Designing an antibody against a DUF1932 domain-containing protein

Our target is a DUF1932 domain-containing protein from Streptomyces goshikiensis, possibly just one domain of it. The site is mostly helical, with adjoining loops, and mixes charged side chains with aromatic and aliphatic ones.

Here is the target sequence: MLGTQAMASSILSDPGYLPSVAARAWRWAPEMKDIAETLRAAGLPADMAEAAVAVMSRWEGDKDQYDLELTDVLSHLRSQSD

We start from this antibody Fv: VH: QVQLVQSGAEVKKPGASVKVSCKASGYTFTSHGIVWVRQAPGQGLEWMGDLRVKRDEAFYSENFKGRVTMTRDTSTSTVYMELSSLRSEDTAVYYCARRDPFLEIYDHWGQGTLVTVSS VL: DIQMTQSPSSLSASVGDRVTITCQASQDVYYELSWYQQKPGKAPKLLIYYASNLEDGVPSRFSGSGSGQDYTLTISSLQPEDFATYYCLQTLRLPATFGQGTKLEIK

Modelled complex:
Amino acid sequence: MLGTQAMASSILSDPGYLPSVAARAWRWAPEMKDIAETLRAAGLPADMAEAAVAVMSRWEGDKDQYDLELTDVLSHLRSQSD
Amino acid sequence: QVQLVQSGAEVKKPGASVKVSCKASGYTFTSHGIVWVRQAPGQGLEWMGDLRVKRDEAFYSENFKGRVTMTRDTSTSTVYMELSSLRSEDTAVYYCARRDPFLEIYDHWGQGTLVTVSS
Amino acid sequence: DIQMTQSPSSLSASVGDRVTITCQASQDVYYELSWYQQKPGKAPKLLIYYASNLEDGVPSRFSGSGSGQDYTLTISSLQPEDFATYYCLQTLRLPATFGQGTKLEIK
Repeated sequence: MLGTQAMASSILSDPGYLPSVAARAWRWAPEMKDIAETLRAAGLPADMAEAAVAVMSRWEGDKDQYDLELTDVLSHLRSQSD
Repeated sequence: QVQLVQSGAEVKKPGASVKVSCKASGYTFTSHGIVWVRQAPGQGLEWMGDLRVKRDEAFYSENFKGRVTMTRDTSTSTVYMELSSLRSEDTAVYYCARRDPFLEIYDHWGQGTLVTVSS
Repeated sequence: DIQMTQSPSSLSASVGDRVTITCQASQDVYYELSWYQQKPGKAPKLLIYYASNLEDGVPSRFSGSGSGQDYTLTISSLQPEDFATYYCLQTLRLPATFGQGTKLEIK
């Protein structure tokens, strides 16, 4: 019974999850960029891959900073002028 | 089928260097990373570092910083790990493993290379 | 660095037993945890990834669960070929770190 509650817990309800994603995005953005290039070279749509690169690249400055506040990492997704 | 074939066992003196090779086949060599993990006799697994093969970029454990270098040769689909200034406590089996770039899992492993460092 | 502590360090069990091995991280690893099996003289073999996903070709008697800092590998009905050492690995934070291992002896 209580195990169902733990299994149903959303990782998004953990305020440390998104900062951990931002801290790790530098690992994935180059891989997704390579996928986008492969798709374009094959004449296939690369739109989703390019969107992922764009979002992850906004966290380049957050590399390895696991202790940032949730509000900080969210603000880094906004345009440069806030 | 994916294979990682490592070079043969080595016997070295303290202070020497060793370079272990890991030849990949059965997949697009640059599509995955390669990690190196060692295991001293009777001990657990120790993570050494990770090579992002396509970009030739490596990340090393602090325990080996300054003594380990990971490189690759895309023309032979081979990754190398070189460990310098060997000590007796570097005696171990050294494994290469293929790392999925998104899942961060080590789904295929080489057979291991025993490096023995003795006086 | 994230420390991974496995419990127990070793255990003995009989064929058919349900076996549970735990792995505790020094901080939350957000399901970025995998389990490996290693038999003597062999390279490790991936069993479970992202805490609970069974790798292709791994028998269904193996399962993984957990969240946060606490993760569990379960073998529902132990078989003779399950004699091995089991390791957890966190890959949330570099350097990736293994647990110290749990040696499972049959009988």

Antibody residues carry HC for the heavy chain or LC for the light chain, and unprefixed residues belong to the target. Numbering runs sequentially along each chain. Every structure and change in binding here is a model's prediction, with nothing measured.

At the outset, the heavy chain lies along the target from W28 to I35, while the light chain covers I11 to R27 and reaches Y66. Each variant is made from, and compared with, the best design so far, which we call the incumbent.

We begin in CDR-L1 with LC Y30→K, which ranks far lower. The tyrosine rests against D14, G16, Y17 and S20 and hydrogen-bonds to the G16 backbone. The lysine variant cannot be placed reliably. A positive charge might seem suited to D14, but a thin, flexible chain probably cannot replace a broad ring lying against the helix.

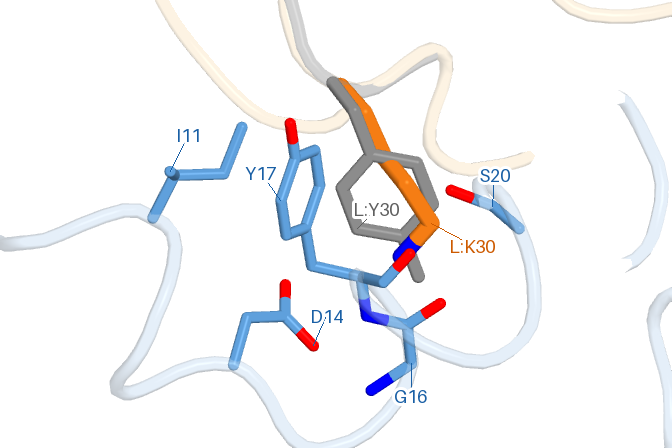
LC Y30→K is overlaid on the earlier pose, with the old side chain gray, the new one orange, and target residues including D14, G16, Y17 and S20 blue. Only one of the repeated predictions is pictured each time, with dashes for its possible hydrogen bonds; a bond that most other predictions lack is treated as absent in the text.

The opposite charge, LC Y30→D, is predicted to be deleterious, though less severely. Its pose is also uncertain. Aspartate is short and could repel D14, but since both charges lose, the missing ring is the likelier common cause.

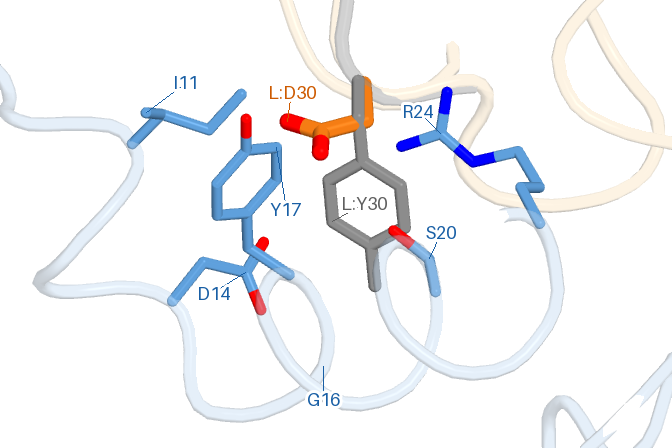
LC Y30→D is overlaid on the earlier pose near D14, G16, Y17 and S20.

In CDR-L3, LC R93→Y makes the antibody much less likely to bind, by the model. The arginine lies against Y66, and no dependable structure emerges for its replacement. Perhaps a flexible chain settles beside that target ring where a second rigid ring cannot.

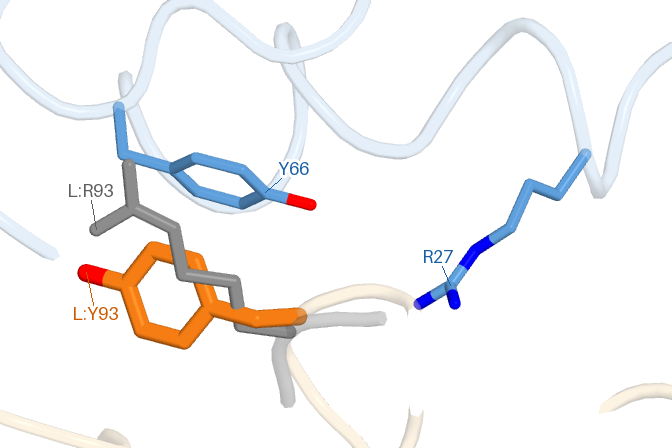
LC R93→Y is shown with R27 and Y66.

Over in CDR-H3, HC F102→V ranks far below the incumbent. Phenylalanine nestles among W28, E31, M32 and I35, a largely hydrophobic patch. We have no trustworthy pose for valine, but it is plausibly too short to fill that space.

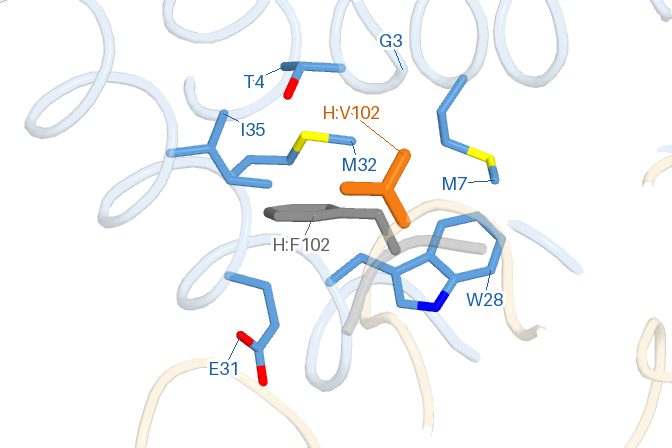
HC F102→V appears among target residues including W28, E31, M32 and I35.

HC R55→P, in CDR-H2, is predicted to be strongly deleterious. The arginine touches P30, hydrogen-bonds to its backbone and forms a salt bridge with D34. The variant's placement is unresolved, but proline can supply neither polar interaction and may also distort the loop.

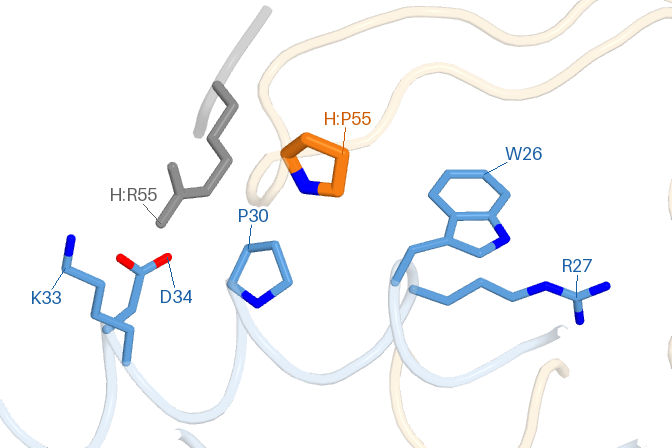
HC R55→P is overlaid on the earlier pose beside P30, K33 and D34.

With HC F102→I, the design ranks lower, by less than it did with valine. Again the model cannot settle on a pose. Isoleucine's extra carbon may recover some of phenylalanine's packing around W28 and M32, while branching near the backbone still limits its reach.

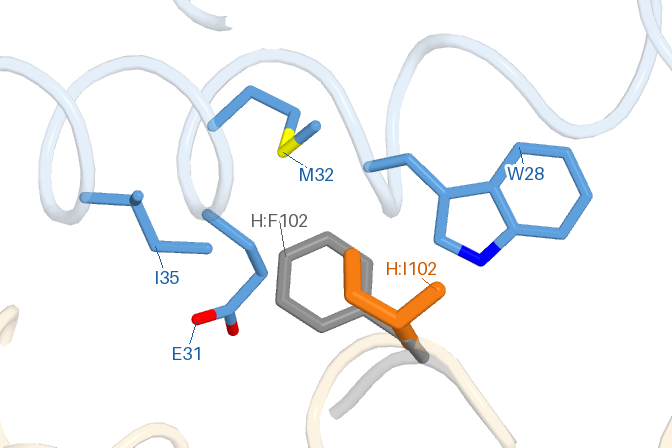
HC F102→I is shown with W28, E31, M32 and I35.

Next door, HC P101→R ranks higher and becomes the incumbent. Proline only touches E31, whereas arginine forms a salt bridge with it and extends to I35. HC R52 also gains a salt bridge to E31 and contact with P30, although HC R55 loses its hydrogen bond to the P30 backbone. The gain seems to come from added packing and from positive charge gathering around an acidic residue.

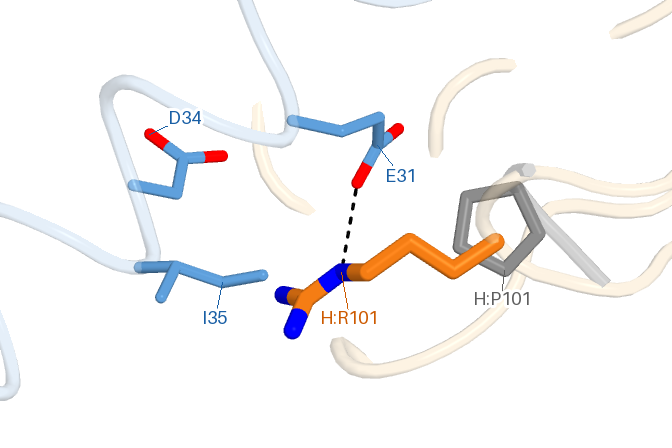
HC P101→R is shown with E31, D34 and I35.

Pairing HC E57→D with the reversal HC R101→P is predicted to be deleterious. Neither acid at HC 57 makes lasting contact with the target. Proline still touches E31 and makes a backbone hydrogen bond with W28, and HC K54 gains a salt bridge to D34. However, E31 loses its bridges to HC R101 and HC R52, and the reach from HC 101 to I35 disappears, which probably outweighs those gains.

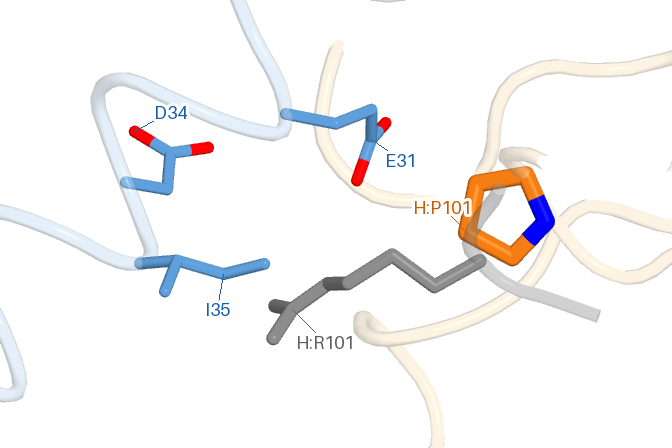
HC R101→P appears beside E31, D34 and I35.

HC F102→Y together with LC E32→Q ranks far lower. The first adds a hydroxyl at the hydrophobic patch around W28 and M32, and the second removes the charge that pairs with R24. Either could be costly, and with no reliable structure or single substitutions to compare, we cannot divide the blame.

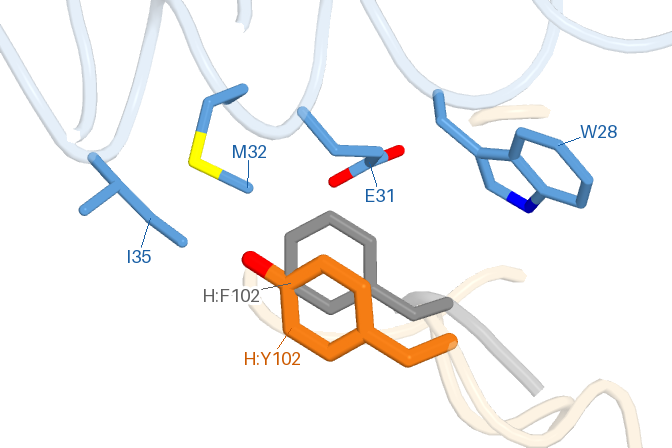
HC F102→Y is shown among W28, E31, M32 and I35.

A variant carrying HC R101→S and LC R93→E is much less likely to bind, by the model, and its geometry is uncertain. Serine presumably gives up the arginine's salt bridge to E31 and its reach to I35. Glutamate reverses the charge beside Y66, in an acidic target loop, so both substitutions may contribute.

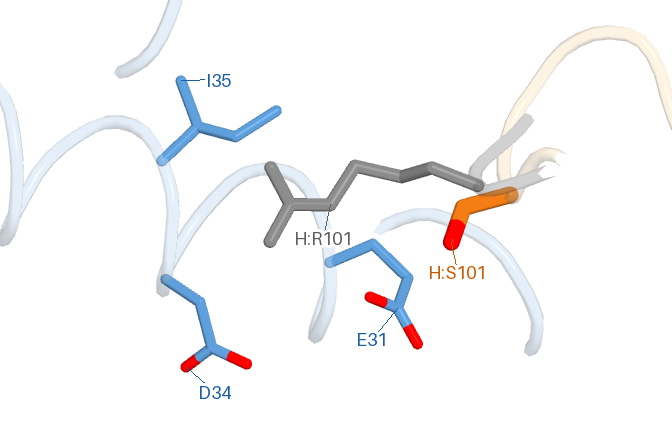
HC R101→S is shown with E31, D34 and I35.

Now take HC F59→Y with LC L94→F. The pair is predicted to be beneficial, and both substitutions are carried forward. At HC 59, the ring stays against W26 while the new hydroxyl hydrogen-bonds to D64. At LC 94, phenylalanine keeps leucine's contacts with W26 and R27 and gains a backbone hydrogen bond to Y66, as LC L92 loses its own. The link to D64 and the broader surface against W26 could each help.

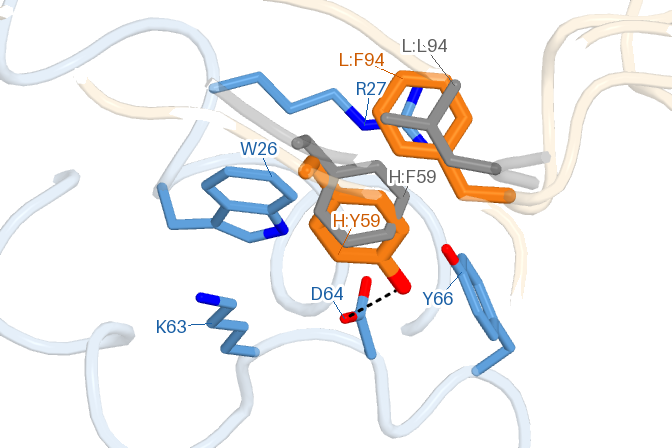
LC L94→F and HC F59→Y appear with W26, R27, K63, D64 and Y66.

Against this new incumbent, HC R101→P with LC F94→L ranks lower. Proline gives up the E31 salt bridge and the I35 contact, while leucine keeps W26 and R27 but lacks the backbone bond to Y66. HC Y59 also lets go of D64, suggesting that this bond depends on its surroundings. New interactions from HC R52, HC K54 and HC R55 apparently do not compensate.

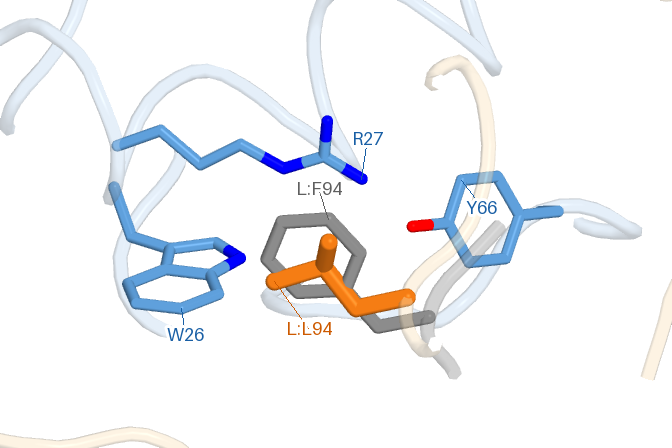
LC F94→L is shown with W26, R27 and Y66.

Combining HC F102→W and LC R93→M makes binding less likely, by the model. Tryptophan keeps the same partners as phenylalanine, so the contacts reveal no penalty for its bulk. Methionine still lies against Y66 but cannot form the salt bridge that LC R93 makes with D67 in the incumbent. That is the visible loss, though it may not be the whole cause.

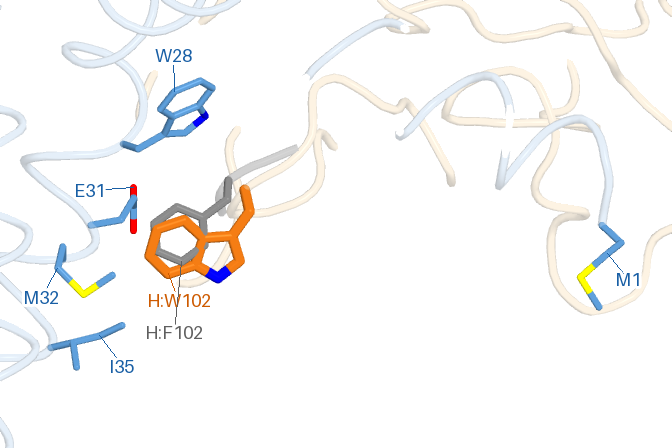
HC F102→W appears among M1, W28, E31, M32 and I35.

HC Y59→F with HC R101→P is predicted to be deleterious. Without its hydroxyl, HC 59 keeps W26 but loses D64, and proline again forfeits the E31 bridge and I35. Elsewhere, salt bridges form from HC K54 to D34 and from HC E104 to R27, while LC R93 loses its bridge to D67. The result fits a preference for arginine at HC 101, without isolating the hydroxyl's worth.

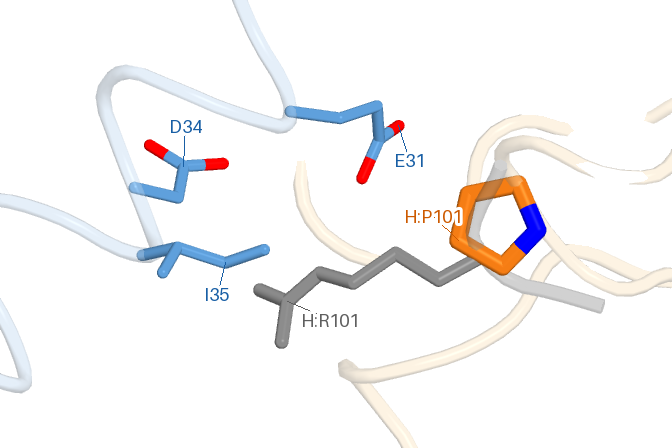
HC R101→P is shown near E31, D34 and I35.

Next, HC R101→K with LC Y30→H ranks far lower. Lysine preserves arginine's contacts, including the E31 salt bridge. Histidine keeps G16 and Y17 but no longer covers D14 or S20, and the contacts of HC Y59 and LC F94 with the target loop thin out. Given the earlier substitutions at LC 30, the smaller ring is the stronger suspect.

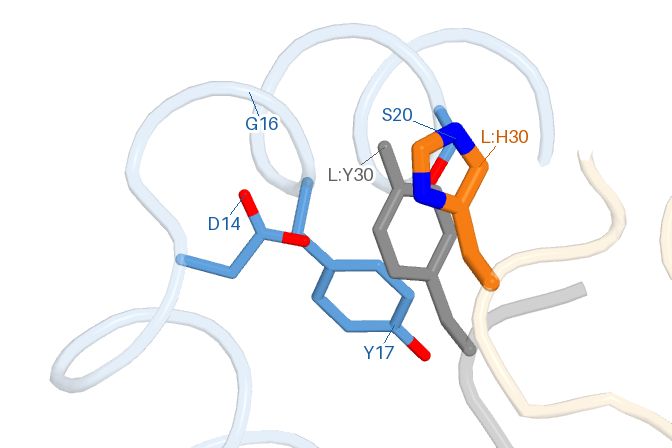
LC Y30→H is shown with D14, G16, Y17 and S20.

When HC R101→K comes with LC F94→I, the variant is less likely to bind, by the model. Here lysine bridges to E31 but misses I35. Isoleucine touches W26 and R27 without the backbone bond to Y66, and HC Y59 parts from D64. We saw the same with leucine restored, so phenylalanine at LC 94 may help position the antibody against this loop.

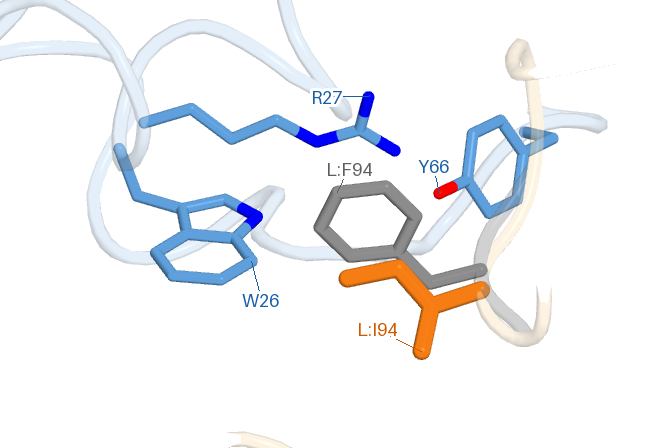
LC F94→I appears beside W26, R27 and Y66.

HC D100→L with HC F102→M ranks higher, and both substitutions are kept. HC 100 has no persistent target contact before or after. Methionine retains W28, E31 and M32, loses I35, and makes its backbone hydrogen bond with E31 instead of W28. HC R99 gains a salt bridge to E31 as HC R101 loses its own, and HC R52 and HC R55 gain hydrogen bonds to the backbones of W26 and P30, respectively. Removing the aspartate may free HC R99, and a long, unbranched methionine may let the loop settle differently, but neither substitution is tested alone.

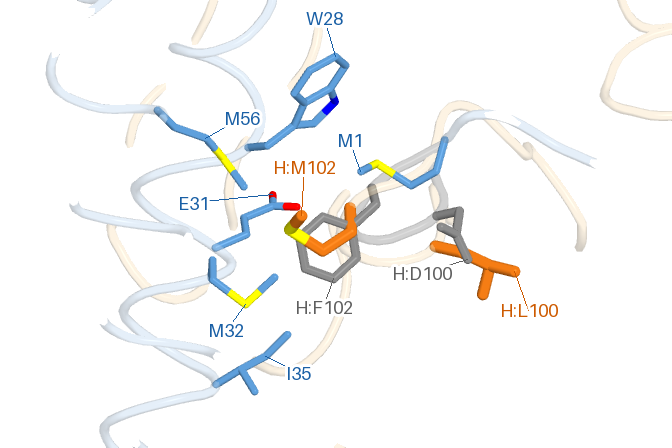
HC F102→M and HC D100→L appear with target residues including W28, E31, M32 and I35.

That variant is the best overall and ranks far above the start. It carries HC F59→Y, HC D100→L, HC P101→R, HC F102→M and LC L94→F.

Here is its sequence: VH: QVQLVQSGAEVKKPGASVKVSCKASGYTFTSHGIVWVRQAPGQGLEWMGDLRVKRDEAYYSENFKGRVTMTRDTSTSTVYMELSSLRSEDTAVYYCARRLRMLEIYDHWGQGTLVTVSS VL: DIQMTQSPSSLSASVGDRVTITCQASQDVYYELSWYQQKPGKAPKLLIYYASNLEDGVPSRFSGSGSGQDYTLTISSLQPEDFATYYCLQTLRFPATFGQGTKLEIK

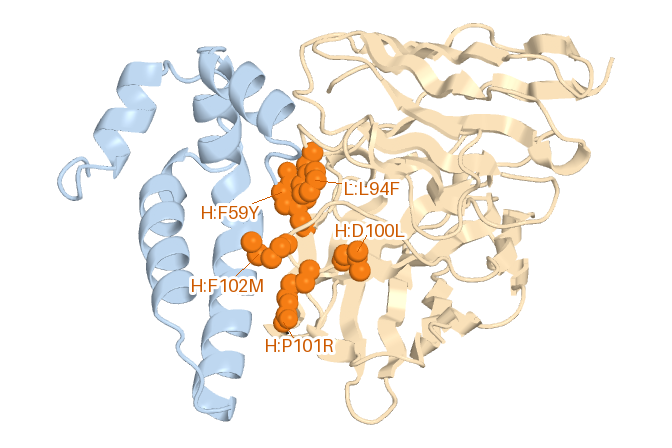
The whole final complex is shown with the target pale blue, the antibody pale orange and the side chains that differ from the start as orange spheres.

So what does this target want? Around E31 and D34, the predictions favor long, positive side chains. Arginine at HC 101 and HC 55 has the most direct support, with HC R52 and HC R99 joining that network. The patch at W28 and M32 appears to suit a hydrophobic side chain with reach at HC 102, either phenylalanine or, alongside leucine at HC 100, methionine. Around W26, the favored pair is tyrosine at HC 59, which also reaches D64, and phenylalanine at LC 94.

Elsewhere on the light chain, the predictions favor tyrosine at LC 30, spanning D14 to S20, and arginine at LC 93, beside Y66 and D67. Glutamate at LC 32 looks worth keeping opposite R24, though it is never changed alone.

The predictions argue against lysine or aspartate at LC 30, tyrosine at LC 93, proline at HC 55 or HC 101, and valine or isoleucine at HC 102. With less certainty, because they appear only in pairs, they also disfavor histidine at LC 30, tyrosine or tryptophan at HC 102, and glutamate or methionine at LC 93.